Engineer: The target is CheW, a coupling protein of bacterial chemotaxis, here from a Methylobacteriaceae bacterium.

Target sequence: MLFLLFRLGDDCYALDCARVVEILPLLAIKKMLQAPPGIAGMLNYHGSLVPIVDLSEVALGRPAEARLSTRIVLARHGEEGREPTLFGMIAENATETLRCEPADFEFREGASNAHPGPLLAGPHGPVQRMDISGLLPASVNAFLSGQPAVR

Starting minibinder, 79 residues: MSDEDFKEKEYYLVIQLINIDDPDDFDVDVEPVKSLEELEKVIEEYKKNNKGYRIIVYLGQKYKDGLLPNYEKIEDIEN

Backbone model:
Amino acid sequence: MLFLLFRLGDDCYALDCARVVEILPLLAIKKMLQAPPGIAGMLNYHGSLVPIVDLSEVALGRPAEARLSTRIVLARHGEEGREPTLFGMIAENATETLRCEPADFEFREGASNAHPGPLLAGPHGPVQRMDISGLLPASVNAFLSGQPAVR
Amino acid sequence: MSDEDFKEKEYYLVIQLINIDDPDDFDVDVEPVKSLEELEKVIEEYKKNNKGYRIIVYLGQKYKDGLLPNYEKIEDIEN
């Protein structure tokens, strides 16, 4: 399986690349006054308004750093059996992938009872597998689920 | 030499257009390019057709069938 790596502070996370639609540079986005906390704004992408979450703001209470390695990761949001919606995530150091097998998870970190969740040995230390809906606040998940499907 | 050398990487522009006088008029376009000549031509067409916009252009590149792009900002002007 192929994972996109990114950082939240000192911690490294892995997002399943099957969820990723496109990786964009850190573009200017339109702020929304009435969006829930954690929604950084909207991006007009191919004529559709796509909500953008700042992952550093959500997880750390601070905006992502505006570096060349910071990306807007467009991904699908939604549960299985529902039509997914498109959203973006501002993610620091979203410039590297990791290929691993499910057995690597179970062999190295997936069966570790000392940590509540699967960890991988990554190129720069431990990597936690990201669950998009589990990382985001309920208000952000509800906002994203209420967006129209991208055409 | 192999055919893979000619098709190893894909190049494209990510172009952000921001109306200087209307903060609600902004968009992003993605334009594939196959040569330096085409790159320059596309940028000139955007400048010609988008007077009154701030134009920000990134050159993106990635391997064919790859996900992971490299980006370089090559233009940021008020047109």

Where does the binder sit?

Analyst: On a surface of strands and loops that includes target residues Ile23 to Lys30, Leu43 to His46 and Thr95 to Thr97. All structures and outcomes here come from computational predictions assessed at the interface, not from measurements.

Engineer: The starting design is our reference. Binder Tyr58, on the third strand, packs against target Pro25 and Leu27, and loop residue Leu68 against target Thr95, Glu96 and Thr97. Is Y58F/L68Y predicted to be enhancing, neutral or detrimental?

Analyst: Strongly detrimental. Phe58 keeps both partners, but Tyr68 keeps only Thr95, and binder Leu67 leaves target Ile23. The ring at 68 may fit poorly, though neither mutation is isolated.

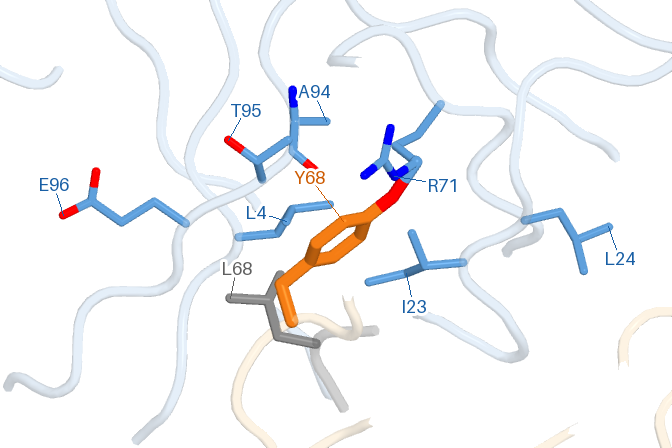
L68Y beside target Ala94, Thr95 and Glu96, with old side chains gray, new ones orange and target residues blue. Here and below, any dashes link polar atoms that lie close in one sampled model; a bond that most other predictions lack is treated as absent in the text.

Engineer: Next, V30I/L68G/N70D also replaces Leu68. Binder Val30, on the second strand, grazes target Glu22 and His46, while loop residue Asn70 grazes target Arg71. What is the expected binding outcome?

Analyst: Probably diminished binding. Ile30 packs against Glu22, Asp70 stays marginal, and Gly68 makes a backbone hydrogen bond with Thr95. However, leucine's packing is gone and binder Leu67 loses its hydrophobic partners, which may outweigh those gains.

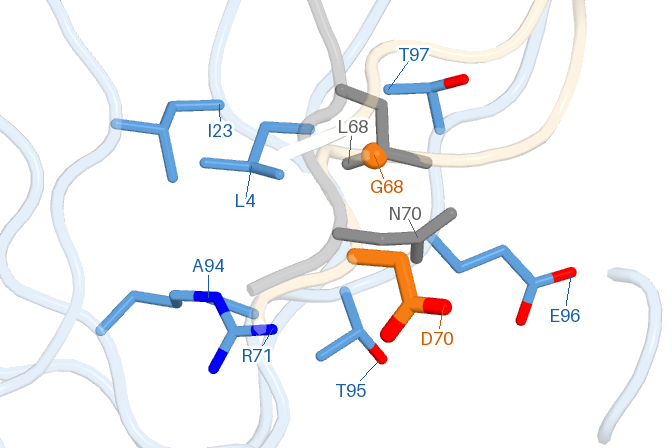
L68G and N70D near target Arg71, Thr95 and Thr97.

Engineer: Binder Gln16, on the first strand, contacts target Leu27 and hydrogen-bonds to Ala28's backbone. Loop residue Phe26 lies against target Lys30, Leu43 and Asn44. Would dropping Q16E/F26Y mean missing a better binder?

Analyst: No, predicted binding declines sharply. The binder shifts, leaving the new residues just brushing target Leu68 and Ala66. Glutamate lacks glutamine's hydrogen-bond donor, which may help release this end.

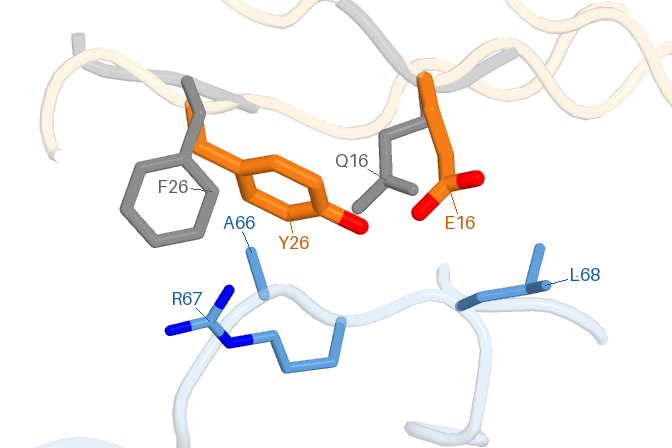
F26Y and Q16E near target Ala66, Arg67 and Leu68, with the old binder overlaid on the new pose.

Engineer: F26Y/D27E/Y71F changes Phe26 and two more binder loop residues. Asp27 skims target Asn44 through Gly47. Tyr71 hydrogen-bonds to target Ile23's backbone and packs against Leu24, Pro25 and Arg71. Is it predicted to be affinity-enhancing, affinity-reducing or neutral?

Analyst: Affinity-reducing. Tyr26 hydrogen-bonds to target Met42's backbone, Glu27 reaches Asn44, and Phe71 trades its hydrogen bond for packing on Ile23. Binder Leu67 loses target Val20 and Ile23, but the contacts offer no clear explanation.

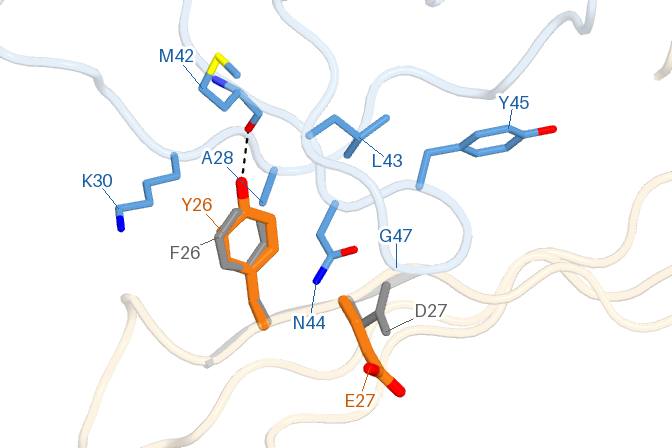
F26Y and D27E among target Lys30, Met42, Leu43 and Asn44.

Engineer: Binder Val14, on the first strand, shares target Pro25 and Leu27 with Tyr58. Does V14D/Y58H improve predicted binding over the reference?

Analyst: No, it declines steeply, and no reliable pose emerges. Covering a hydrophobic patch with aspartate and histidine probably costs them water without supplying polar partners.

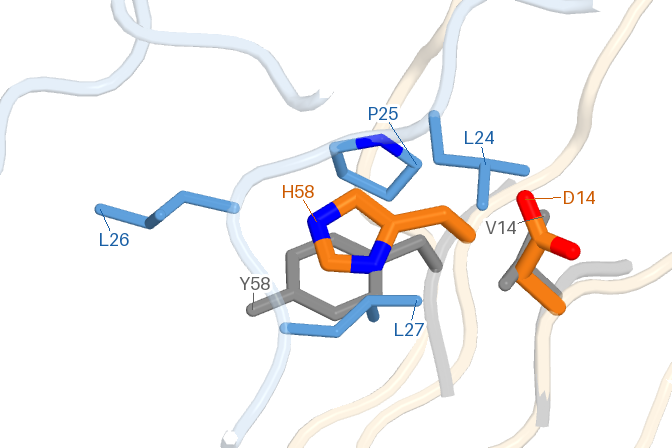
V14D and Y58H beside target Leu24, Pro25 and Leu27.

Engineer: In the binder's loop, Leu67 touches target Cys17, Val20 and Ile23, and Pro69 also touches Ile23. How does L67A/P69V affect predicted binding strength?

Analyst: It decreases. Ala67 only skims target Thr95 to Thr97, and Val69 only skims Arg71. A shorter side chain and the loss of proline's rigidity may loosen the loop.

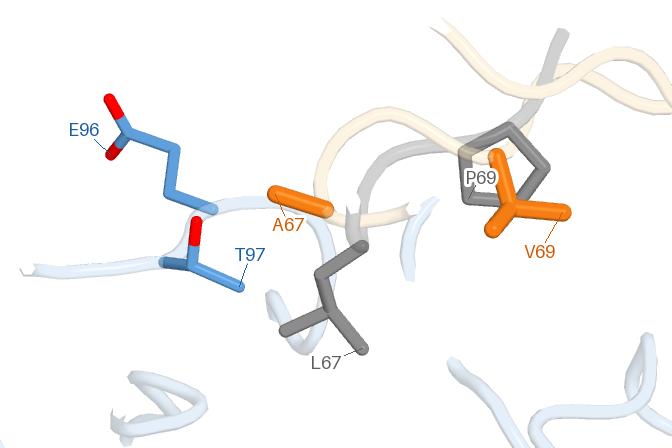
L67A and P69V near target Glu96 and Thr97, with the old binder overlaid on the new pose.

Engineer: P23Y/Y58D/L68I changes binder Pro23, a loop residue grazing target Lys30, along with Tyr58 on Pro25 and Leu27, and Leu68 on Thr95 to Thr97. Is the prediction enhancing, neutral or detrimental?

Analyst: Strongly detrimental. Tyr23 and Asp58 find no stable partners, while Ile68 keeps both threonines. The salt bridge from binder Asp24 to target Lys30 also disappears. Replacing the ring at 58 with a charge is one plausible cause.

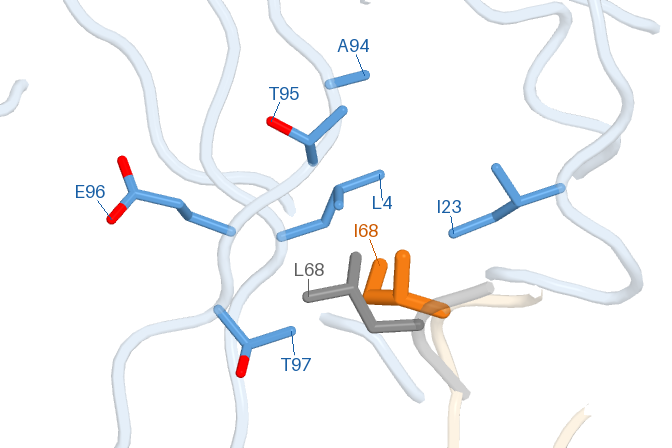
L68I beside target Thr95, Glu96 and Thr97.

Engineer: What outcome is expected for D27P/Y71F? Again, binder Asp27 skims the target's Asn44 stretch, and Tyr71 contacts Ile23 to Pro25 and Arg71.

Analyst: Probably improved binding, and this mutant becomes the reference. The pose shifts, with Pro27 against Asn44 and Phe71 against all four of tyrosine's partners. Binder Tyr12 now hydrogen-bonds to target Ile23's backbone. Proline may stiffen the approach to the second strand. Y71F also appeared in a poorer mutant, so its contribution is uncertain.

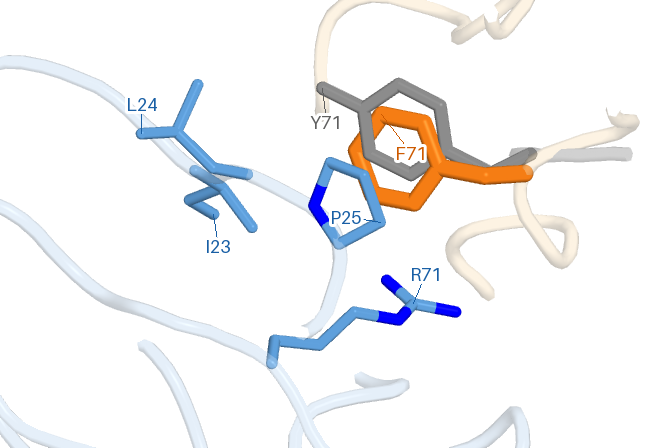
Y71F among target Ile23, Leu24, Pro25 and Arg71.

Engineer: In this reference, binder Gly66 makes backbone hydrogen bonds with target Thr97, and Leu67 rests on Glu96. Would skipping G66Q/L67I cost us a better binder?

Analyst: No, predicted binding falls sharply. Ile67 reaches target Cys17 and Val20, but Gln66 has no lasting contact, and binder Tyr12 and Val30 lose their hydrogen bonds. The loop may need a backbone shape that glycine adopts most easily.

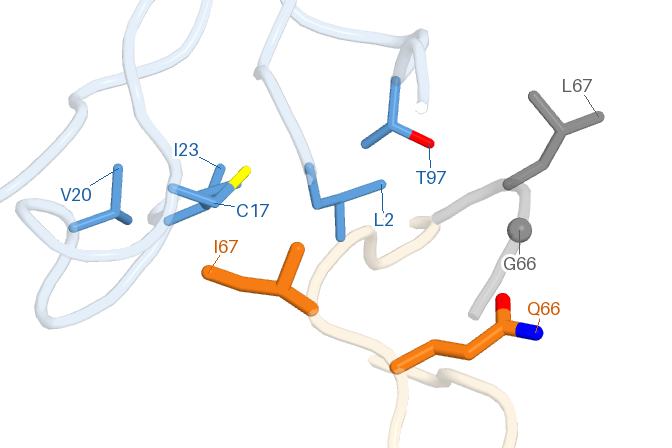
L67I and G66Q near target Cys17, Val20 and Thr97, with the old binder overlaid on the new pose.

Engineer: Binder Val28, on the second strand, packs against target Leu27 and pairs its backbone with Asn44 and His46. Leu68 now adds a backbone bond with target Thr95 to its packing. How would you classify the predicted affinity of V28S/L68F?

Analyst: Strongly affinity-reducing. The pose shifts. Ser28 keeps the pairing and adds a hydrogen bond but loses Leu27, while Phe68 comes away from the target. An extra hydrogen bond apparently cannot replace the lost packing.

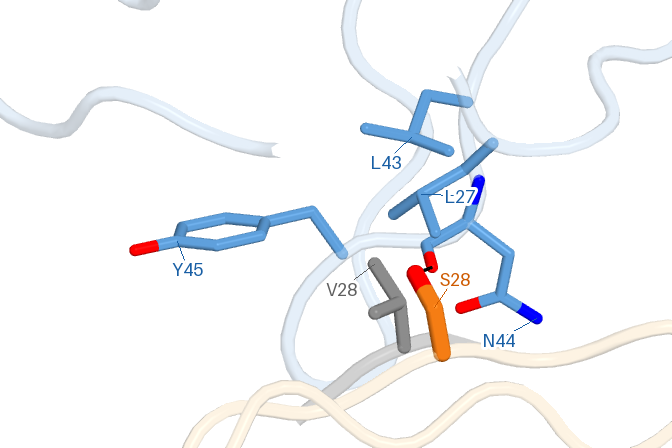
V28S beside target Leu27, Leu43 and Asn44.

Engineer: Binder Asp29 rests on target His46, while Val30 touches Glu22 and bonds to His46 through its backbone. Loop residue Tyr63 covers target Leu2, Cys17, Ile23 and Thr97. Is D29I/V30F/Y63R predicted to beat the reference?

Analyst: No, it falls behind. Phe30 spreads across target Glu22, Leu24, Tyr45 and His46, but Ile29 and Arg63 make no persistent contact. Arginine probably suits Tyr63's largely hydrophobic patch poorly.

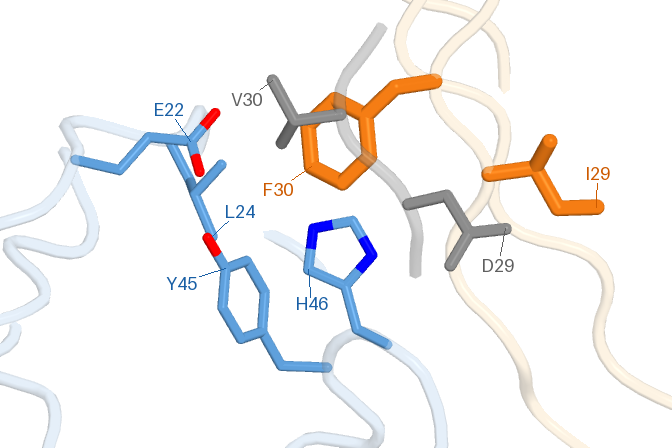
V30F and D29I near target Glu22, Leu24, Tyr45 and His46.

Engineer: Y12M/V30T replaces binder Tyr12, the first-strand residue bonded to target Ile23, and Val30, which meets Glu22 and His46. What happens to predicted binding strength?

Analyst: It decreases. Thr30 hydrogen-bonds to His46, but Met12 merely brushes Glu22, and binder Pro27 and Asp29 lose their packing. Methionine has no hydroxyl to bond with Ile23, which may contribute.

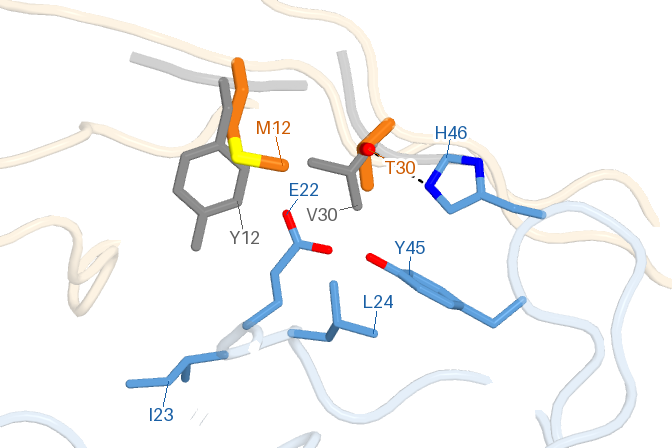
V30T and Y12M near target Glu22, Ile23 and His46.

Engineer: Binder Val14 now covers target Leu24, Pro25 and Leu27. V14E/V30F/L68W replaces it, along with Val30 by Glu22 and Leu68 by Thr95. Is that predicted to be enhancing, neutral or detrimental?

Analyst: Strongly detrimental. Glu14 sits near the like-charged target Glu22, Phe30 packs only against His46, and Trp68 moves onto Leu4, Cys17, Ile23 and Thr97. Repulsion and lost hydrophobic cover are likely costs, consistent with the V14D mutant.

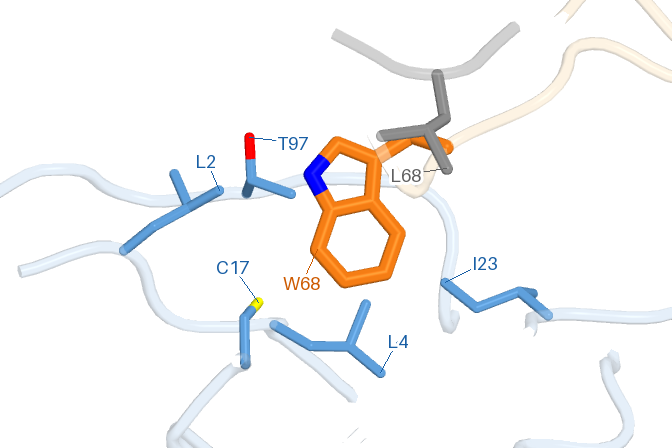
L68W among target Leu4, Cys17, Ile23 and Thr97, with the old binder overlaid on the new pose.

Engineer: Binder Gln16 holds target Leu27 and Ala28's backbone, while Asp29 and Val30 both meet His46. What do you expect from Q16L/D29P/V30T?

Analyst: Probably greatly diminished binding, with no dependable pose. Leucine's side chain cannot hydrogen-bond, and proline may distort the strand that pairs with the target. Their effects cannot be separated here.

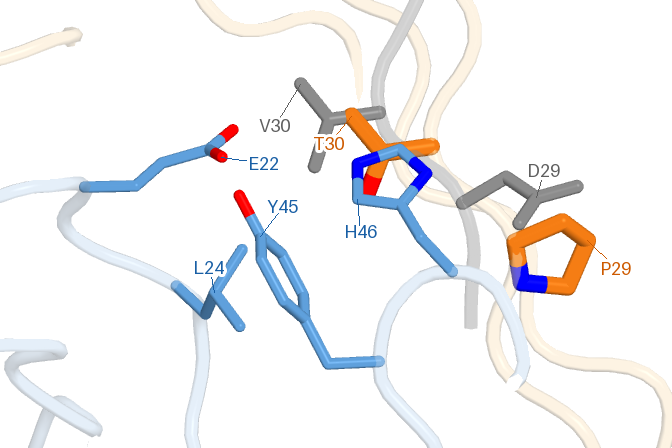
V30T and D29P beside target Glu22, Tyr45 and His46.

Engineer: Q16R/Y58F/K64A changes Gln16 at target Leu27 and Ala28, Tyr58 at Pro25 and Leu27, and binder loop residue Lys64, whose backbone bonds to Thr97. Would leaving it out mean missing a better binder?

Analyst: Yes, it is predicted to bind better and becomes the reference. Arg16 still bonds to Ala28, Phe58 keeps both partners, and Ala64 keeps the backbone bond. The essential chemistry seems preserved, but these contacts do not explain the gain.

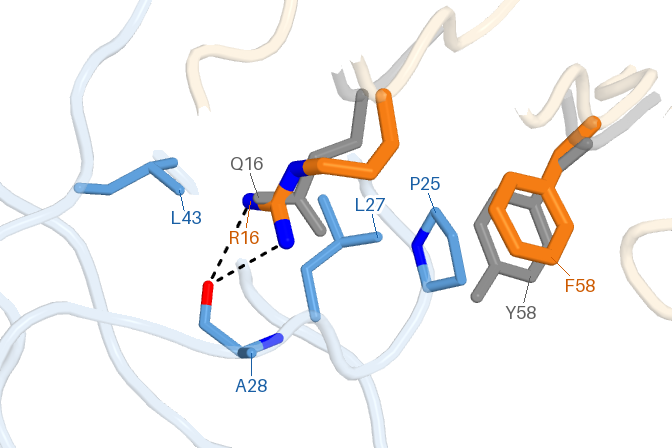
Q16R and Y58F near target Pro25, Leu27 and Ala28.

Engineer: Binder Phe58 covers target Pro25 and Leu27, and Phe71 covers Ile23 to Pro25 and Arg71. How would you classify the predicted affinity of F58L/F71Q?

Analyst: Strongly affinity-reducing, with no trustworthy pose. Removing both rings probably leaves too little hydrophobic surface around Pro25.

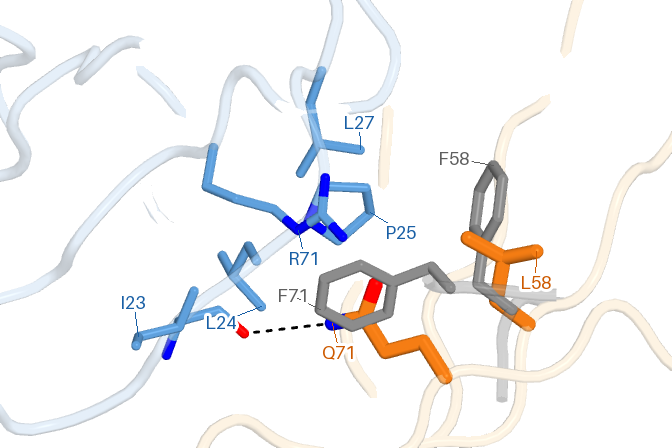
F71Q and F58L near target Ile23, Pro25, Leu27 and Arg71.

Engineer: Which design comes out best overall?

Analyst: The one carrying Q16R/D27P/Y58F/K64A/Y71F. It has a confidently modelled interface and is predicted to bind far better than the start.

Final sequence: MSDEDFKEKEYYLVIRLINIDDPDDFPVDVEPVKSLEELEKVIEEYKKNNKGYRIIVFLGQKYADGLLPNFEKIEDIEN

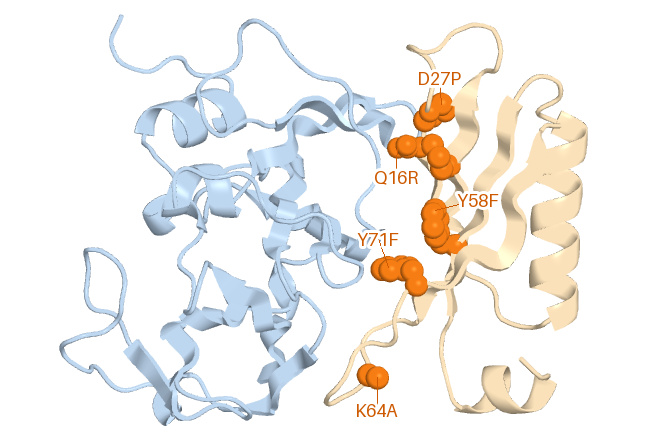
The final complex, with the target pale blue, the binder pale orange and side chains that differ from the start as orange spheres.

Engineer: So what does this target want from a binder?

Analyst: The predictions favor hydrophobic cover over target Ile23 to Leu27, from valines at binder positions 14 and 28 and aromatic rings at 58 and 71. They favor backbone bonds from binder residues 28 and 30 to target Asn44 and His46, with proline at 27 just before them. Binder Tyr12 and a donor side chain at 16 hold the backbone of target Ile23 and Ala28. In the binder's later loop, Tyr63 covers a hydrophobic patch, while Gly66 and Leu68 hold target Thr97 and Thr95.

Every mutant combines several mutations, so the warnings are inferences. The predictions disfavor acidic residues at binder positions 14, 16 and 58, serine at 28, proline at 29, large rings at 68, and losing Tyr63, Gly66 or the pair of rings around target Pro25.